Mutating a nanobody against a DUF3343 domain-containing protein

The surface covered by the nanobody comprised a helix, the loop following it and a short stretch of strand, with charged and nonpolar side chains intermingled. It belonged to a DUF3343 domain-containing protein from Bacteroidota, of which the sequence here may represent one domain.

Target sequence: MEERRVFLFRNIHNVIQGEKAILEKGYWYQIIPVPSNISSECGMCIHIKENDYKFVKHLLETKGIAHSIEII

Starting nanobody sequence: EVQLVESGGGLVQPGGSLRLSCAASGGTISTSWVGWFRQAPGKEREFVAAISSSIGSTAYADSVKGRFTISADNSKNTAYLQMNSLKPEDTAVYYCAKRSSGGFDDWGQGTLVTVSS

Predicted starting complex, target first:
């Protein structure tokens, strides 16, 4: 089973901010429900390709968008 | 299945303006991101601009911010790209695309924009 790199956010507003930033830089992404075995304040997360996640992490840090990273 | 048809491309001088249209049928554009990508000869297709009416958000590539404006008329199921202050490097085939769950999967045929004196 392939593992998926996801970004977790505190609320839906942060998800929207993250999505916009990611889209503007041309990265592939998918918004998916957070799995029930992961504690999260927001029920949605952003799935990023494994080769891209470090660049996306830097992007979100630069934009000041609070996040955490999980492998699911 | 949604069908997307672009129009409005053409030849324009540097500094000029064009408005592209993306008319959709077989599905609505108001529930997801719809936008524009472009591909110049010998280059990879790149993101230009997108709009989501459902979340009230727009997105722009850095190279077009301040010059291009995306909008939508949901009653006509149509998205528009207003391109101002055009440069030779904006020359490309412009594709309309609609996002599905896995990415931008619905694409139009493209419309050619040539910016040249």
């Amino acid at each position: 089973m392939e593992e998926r790199r996801v970004f977790l956010f505190r609320n839906i507003h942060n998800v929207i901010q993250g999505e916009k930033a990611i889209l503007e830089k041309g990265y592939w992404y998918q918004i998916i429900p957070v799995p029930s075995n992961i504690s999260s304040e927001c029920g949605m997360c952003i799935h990023i390709k494994e080769n891209d996640y470090k660049f996306v992490k830097h992007l979100l840090e630069t934009k000041g968008i609070a996040h955490s990273i999980e492998i699911i | 299945e949604v069908q997307l048809v672009e129009s409005g491309g053409g030849l324009v001088q540097p500094g000029g303006s064009l408005r592209l249209s993306c008319a959709a049928s077989g599905g609505t554009i108001s529930t997801s991101w719809v936008g524009w990508f472009r591909q110049a000869p010998g280059k990879e297709r790149e993101f230009v601009a997108a709009i989501s009416s459902s979340i009230g958000s727009t997105a722009y590539a850095d190279s077009v911010k301040g010059r291009f404006t995306i909008s939508a008329d949901n009653s006509k199921n149509t998205a528009y790209l207003q391109m101002n202050s055009l440069k030779p490097e904006d020359t490309a085939v412009y594709y309309c695309a609609k996002r599905s769950s896995g990415g931008f999967d619905d694409w139009g045929q493209g419309t050619l924009v040539t910016v040249s004196s």

Residues were numbered sequentially along each chain, without an antibody numbering scheme. All structures and changes in binding were computed from modelled interfaces, and none was measured. Each round mutated the baseline, the best design up to that point. The first baseline was the starting nanobody, which could not be placed on the target with confidence.

In the first round, Trp33Tyr in CDR1 ranked lower than the start. Neither design had a dependable pose, so no particular contact could explain the cost of the smaller aromatic side chain.

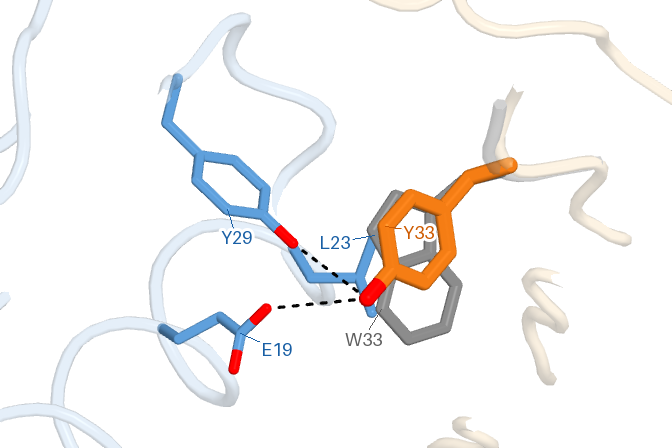
Trp33Tyr near target Glu19, Leu23 and Tyr29, with the old binder overlaid on the new pose (old side chain gray, new orange, target residues blue). Each close-up shows one of several predicted models, with close polar atoms joined by dashes; some don't hold up in repeat predictions, and the text doesn't count them.

Ser52Arg, in CDR2, was predicted to stabilize the complex. Where the serine design had lacked a defined placement, the arginine just reached target Glu19. A long, positive side chain plausibly suited this acidic residue, although the contact was slight. Arg52 was carried forward.

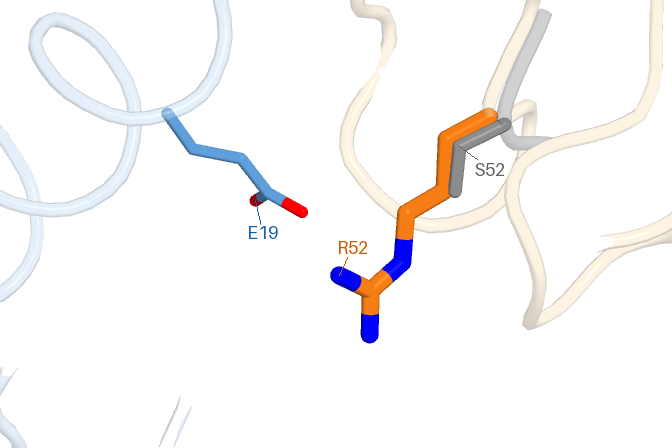
Ser52Arg beside target Glu19.

Computed binding went down sharply with Gly103Lys in CDR3. The glycine had made no consistent contact with the target, yet with lysine the whole pose became uncertain. The contacts offered no explanation.

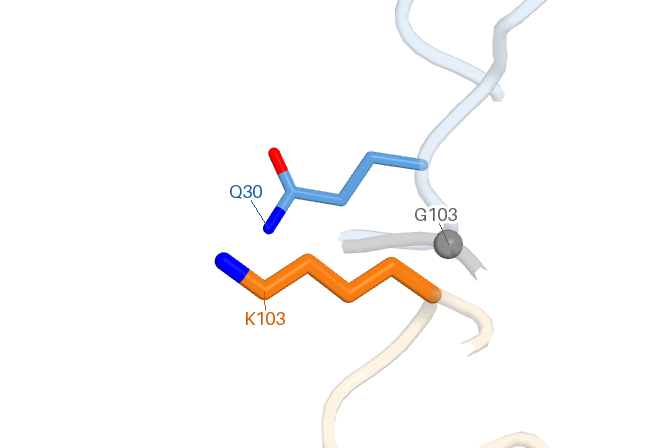
Gly103Lys near target Gln30.

Arg99Ile, also in CDR3, ranked far lower. The arginine had lain against target Tyr29 and hydrogen-bonded to both its side chain and its backbone. Isoleucine is shorter and its side chain cannot form such bonds, which may be why the model no longer settled on a pose.

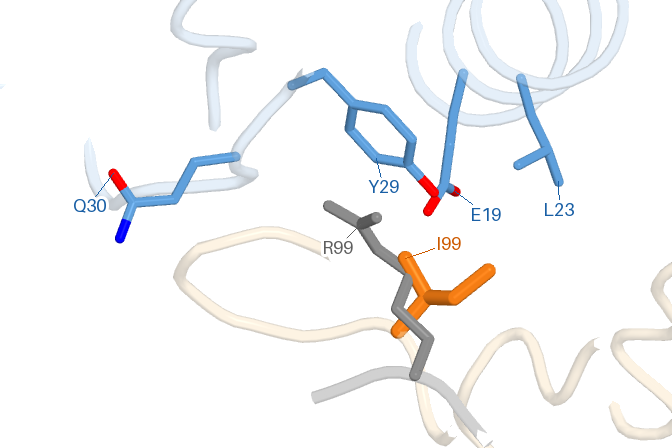
Arg99Ile among target Glu19, Leu23, Tyr29 and Gln30.

With Ser57Leu in CDR2, the nanobody was expected to be a stronger binder. The serine had grazed target Lys20, whereas the leucine grazed Ile16. Pairing nonpolar side chains may have helped, though so light a touch was thin evidence. Leu57 joined Arg52 in the baseline.

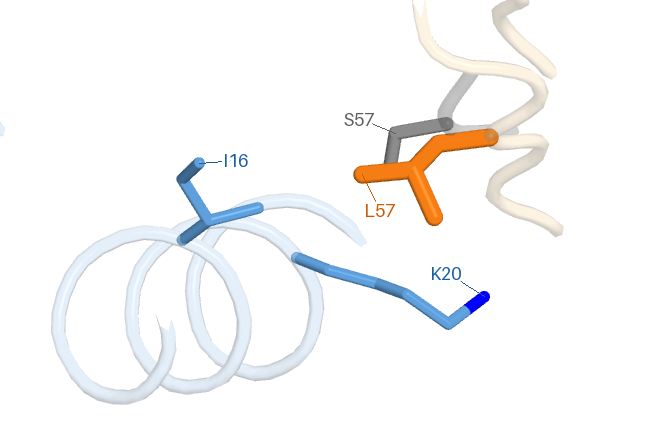
Ser57Leu near target Ile16 and Lys20.

The next round, Arg99His, lowered computed binding. Histidine still rested against target Tyr29 and hydrogen-bonded to it, but the bond to that residue's backbone disappeared, as did contact between binder Ala59 and target Leu23. A shorter, mostly neutral side chain seemed to replace arginine only in part.

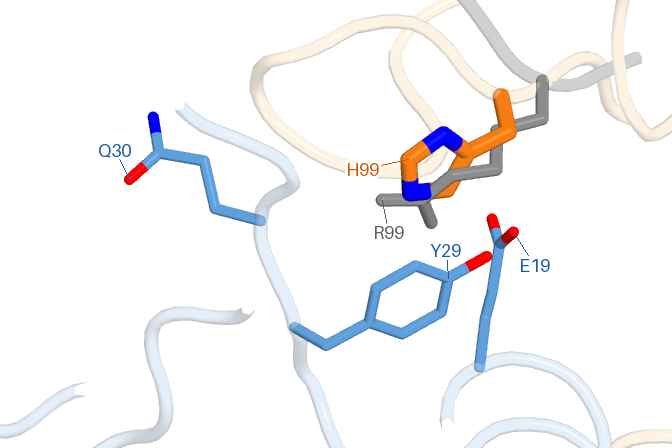
Arg99His with target Glu19, Tyr29 and Gln30.

Trp33Leu was predicted to destabilize the complex severely. In this baseline, the tryptophan hydrogen-bonded to target Glu19 and lay against both Glu19 and Leu23. Leucine only skimmed these residues and Tyr29, and binder Arg99 lost a hydrogen bond to Tyr29. The site appeared to need more than hydrophobicity, perhaps a broad ring with a polar group.

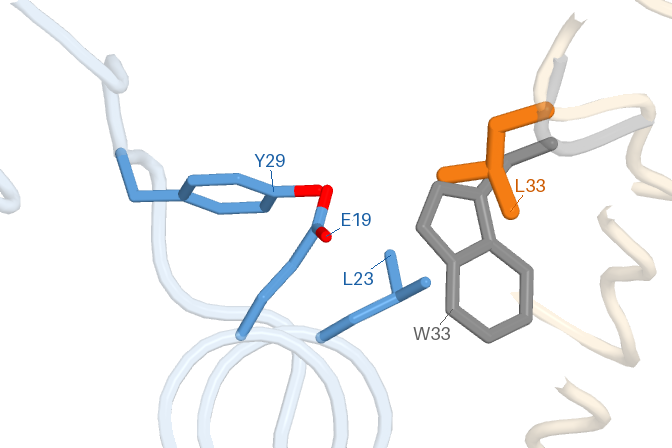
Trp33Leu facing target Glu19, Leu23 and Tyr29.

Ala59Gly in CDR2 was expected to give a much weaker binder. The alanine's methyl group had nestled against target Leu23 and Glu24, and without it no reliable pose emerged. Lost packing, a more flexible backbone or both could have been responsible.

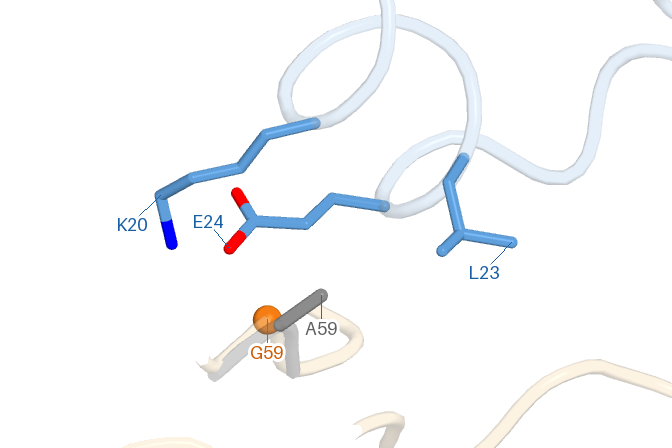
Ala59Gly near target Lys20, Leu23 and Glu24, with the variant overlaid on the earlier pose.

Ile55Val, in the same loop, ranked lower. The isoleucine had leaned on target Ile16, while valine, one carbon smaller, kept no lasting contact. Reach evidently mattered for this hydrophobic pairing.

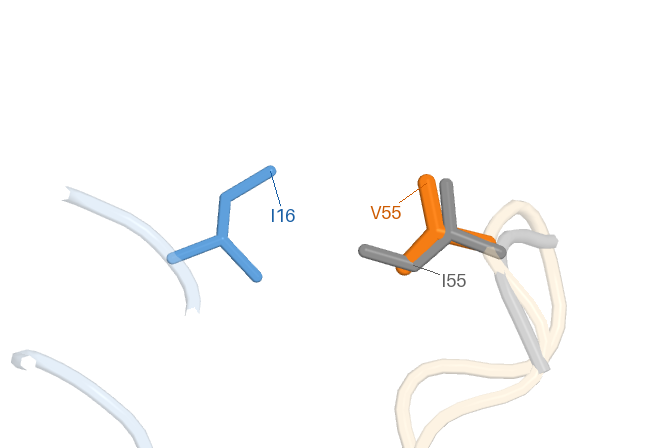
Ile55Val beside target Ile16.

Under Trp33Leu + Arg99Met, computed binding fell steeply. The tryptophan had engaged target Glu19 and Leu23, and the arginine Tyr29. Both replacements removed hydrogen-bond donors, and the pose became indeterminate. Since Trp33Leu alone had already been very costly, the methionine's share could not be judged.

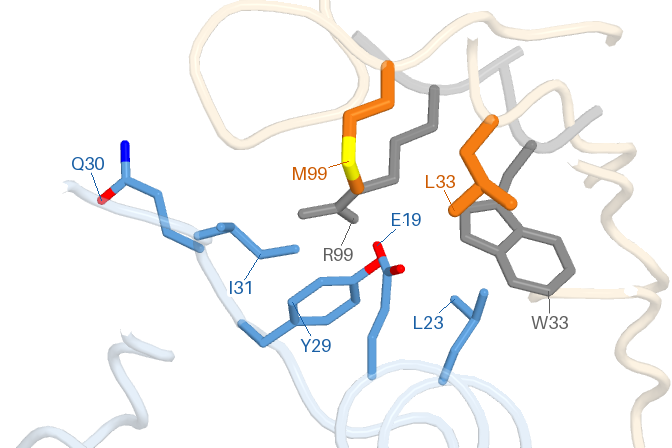
Trp33Leu + Arg99Met with target Glu19, Leu23, Tyr29, Gln30 and Ile31.

Arg99His + Gly102Ser was predicted to destabilize the complex. Histidine again held target Tyr29 without the bond to its backbone. In CDR3, Gly102 had brushed target Trp28 and Gln30, and the serine brushed only Gln30. The result resembled that of Arg99His alone, so the serine provided no evident rescue.

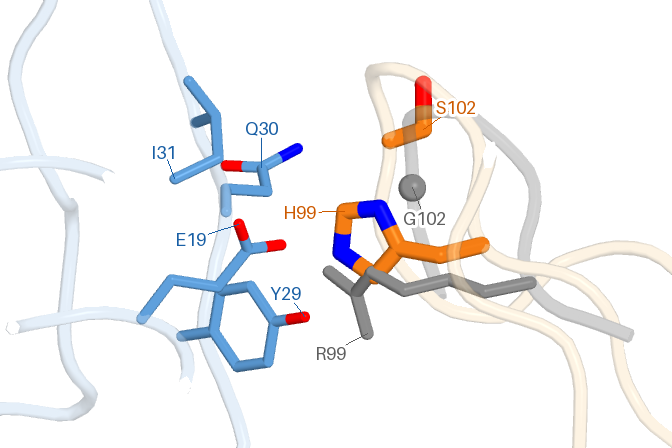
Arg99His + Gly102Ser with target Glu19, Tyr29, Gln30 and Ile31.

Arg52Gly ranked far below the baseline, in which the arginine formed a salt bridge with target Glu19. Glycine offered nothing in its place. Binder Trp33 and Ala59 also lost their hold on target Leu23, and Arg99 its bond to the Tyr29 backbone. New contacts, from binder Arg99 to Glu19 and between the backbones of binder Gly102 and target Ile31, did not compensate. The salt bridge thus seemed to help position the wider interface.

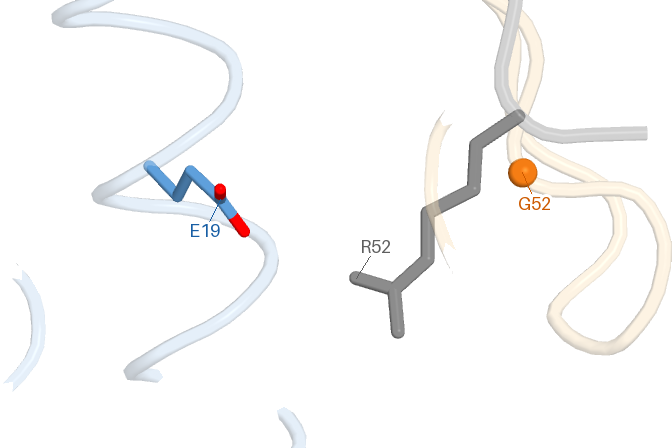
Arg52Gly beside target Glu19.

Arg52Gly + Gly102Arg was likewise expected to bind much more weakly. The bridge to target Glu19 was removed, the glycine that had brushed Trp28 and Gln30 became bulky, and no trustworthy pose remained. An arginine added in CDR3 did not make up for the one taken from CDR2.

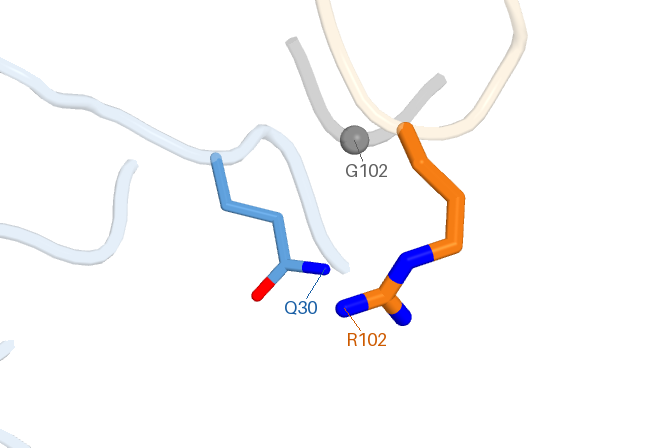
Gly102Arg near target Gln30, with the variant overlaid on the earlier pose.

With Trp33Tyr + Gly103Lys, computed binding went up sharply. Tyrosine stayed against target Glu19 and Leu23, though without the tryptophan's hydrogen bond. Lysine, whose long hydrocarbon stem can lie along other side chains, met target Trp28 and Gln30 where glycine had made no regular contact. The backbone of binder Ser101 now hydrogen-bonded to Gln30, and that of Gly102 to the Ile31 backbone. Binder Arg99 gave up its hydrogen bonds to Tyr29 but came to rest against Glu19.

CDR3 therefore appeared to have settled along the target's strand. Each mutation had ranked lower alone, but on earlier baselines without Leu57, so the gain could have reflected cooperation between them, the changed background or both. The pair was carried forward.

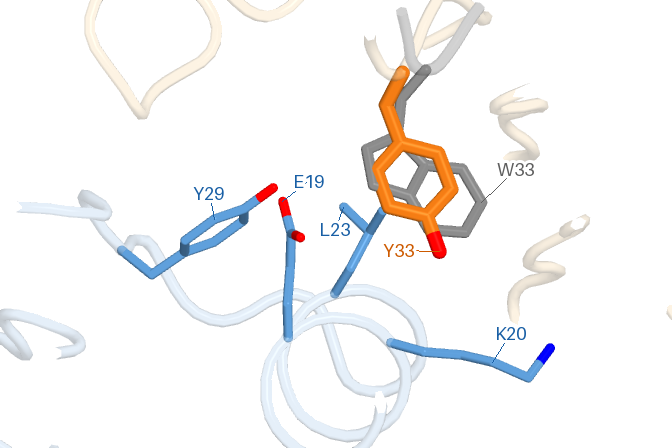
Trp33Tyr with target Glu19, Lys20, Leu23 and Tyr29.

Leu57Phe + Ser101Asp was predicted to destabilize the new baseline greatly. Phenylalanine pressed against target Glu19 and Lys20 instead of grazing Ile16. Aspartate lost the serine's backbone hydrogen bond to Gln30 and only skimmed Trp28 and Gln30. Binder Tyr33 and Ala59 also parted from target Leu23, and Ile55 from Ile16. The larger ring may have displaced the nanobody, but its effect could not be separated from the aspartate's.

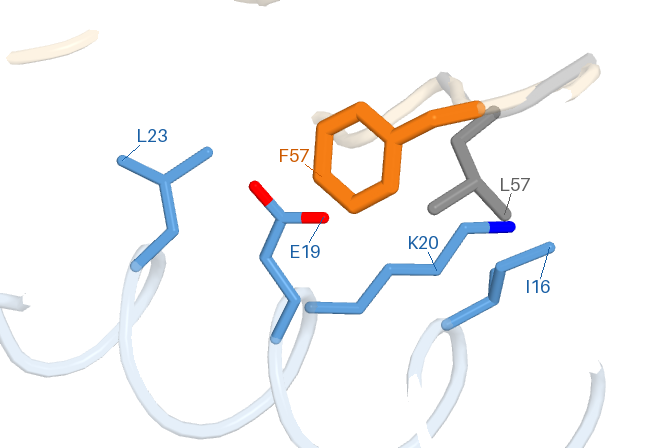
Leu57Phe near target Ile16, Glu19, Lys20 and Leu23, with the old binder overlaid on the new pose.

Arg99Asp + Phe104Glu, both in CDR3, ranked far lower. In this baseline, Arg99 formed a salt bridge with target Glu19 and lay against Tyr29, while Phe104 covered Leu23 and Tyr29. The variant could not be placed reliably. Repulsion from Glu19 and the cost of a charge on a hydrophobic patch were both plausible causes.

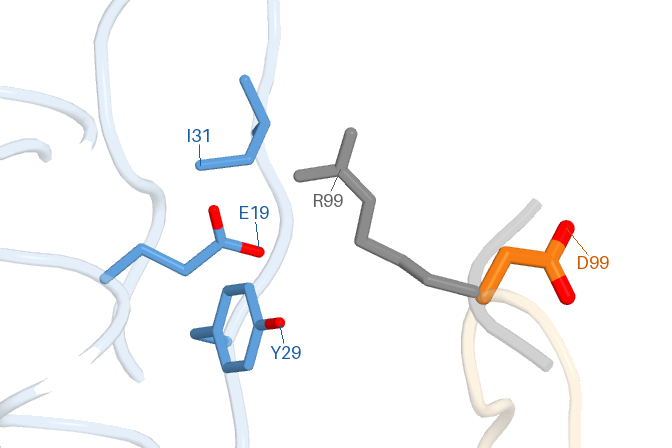
Arg99Asp near target Glu19, Tyr29 and Ile31, with the variant overlaid on the earlier pose.

A large drop in computed binding followed Tyr33Gly + Gly102Lys. Glycine lost the tyrosine's contacts with target Glu19 and Leu23, binder Ala59 left Leu23, and Arg99 no longer rested on Glu19 or Tyr29. Lys102 preserved the backbone bond to target Ile31, which made the missing ring the likelier cause, though neither mutation was tested alone.

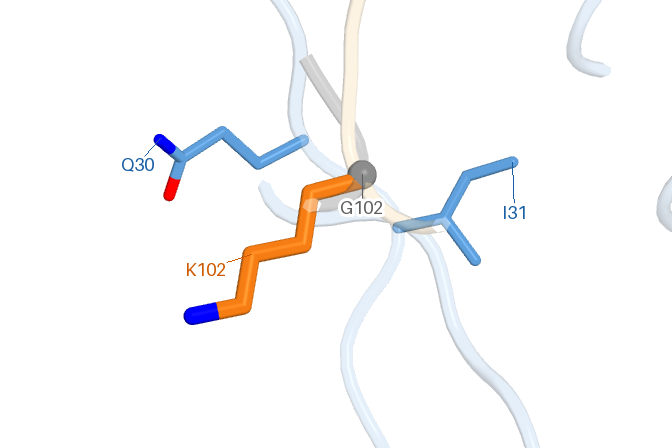
Gly102Lys beside target Gln30 and Ile31.

Tyr33Phe + Ile55Thr was expected to make a far weaker binder. Tyr33 had rested on target Glu19 and Leu23, and Ile55 on Ile16, but the variant had no secure pose. Shortening residue 55 had been unfavorable before, and threonine also added polarity, so the result did not establish that the tyrosine's hydroxyl was needed.

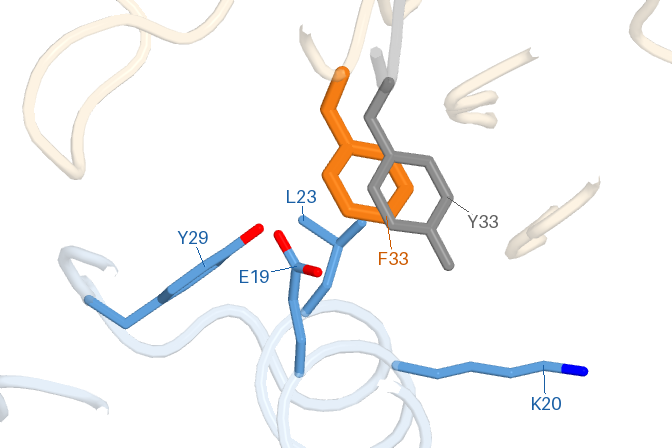
Tyr33Phe with target Glu19, Lys20, Leu23 and Tyr29.

The best design overall carried Trp33Tyr + Ser52Arg + Ser57Leu + Gly103Lys. It ranked far higher than the start and had a confidently predicted interface.

Final nanobody sequence: EVQLVESGGGLVQPGGSLRLSCAASGGTISTSYVGWFRQAPGKEREFVAAIRSSIGLTAYADSVKGRFTISADNSKNTAYLQMNSLKPEDTAVYYCAKRSSGKFDDWGQGTLVTVSS

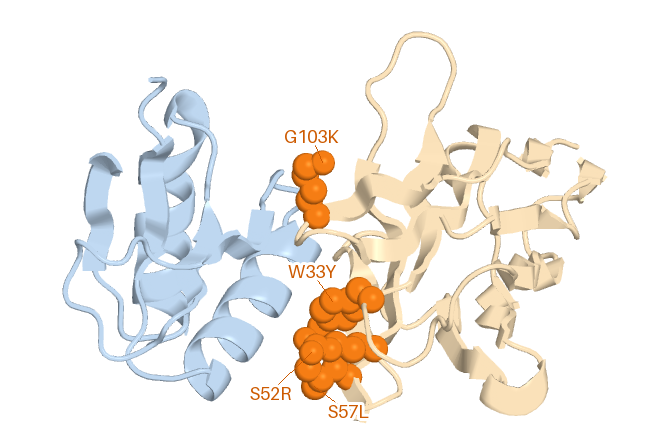
The final complex, with the target pale blue, the binder pale orange and the side chains that differ from the start as orange spheres.

On the target's helix, the predictions favored positive charge and close packing. Target Glu19 formed salt bridges with binder Arg52 and Arg99, and every replacement of either arginine ranked lower. Target Leu23 was covered by binder Tyr33, Phe47, Ala59 and Phe104, with Phe104 and Arg99 also lying against Tyr29. Position 33 was best served by a polar aromatic residue, with tyrosine preferred only in a design that also had Lys103. Near target Ile16, the favored residues were isoleucine at binder position 55 and leucine at 57.

Along the strand, the preferred arrangement placed binder Lys103 against target Trp28 and Gln30, while the backbones of Ser101 and Gly102 hydrogen-bonded to Gln30 and Ile31. Further modelled contacts were never tested by mutation: salt bridges from framework Asp62 and Lys65 to target Lys25 and Glu24, and backbone hydrogen bonds from binder Thr58 and Tyr60 to Lys20 and Glu24.

The predictions disfavored trimming the side chains at binder positions 52, 55, 59 and 99, and giving up the ring at 33. Acidic residues in CDR3 and phenylalanine at 57 also looked unpromising, although they were tried only within double mutants. What the predictions favored most was a binder that paired arginines with Glu19, kept Leu23 and Ile16 covered, and laid CDR3 along the neighboring strand.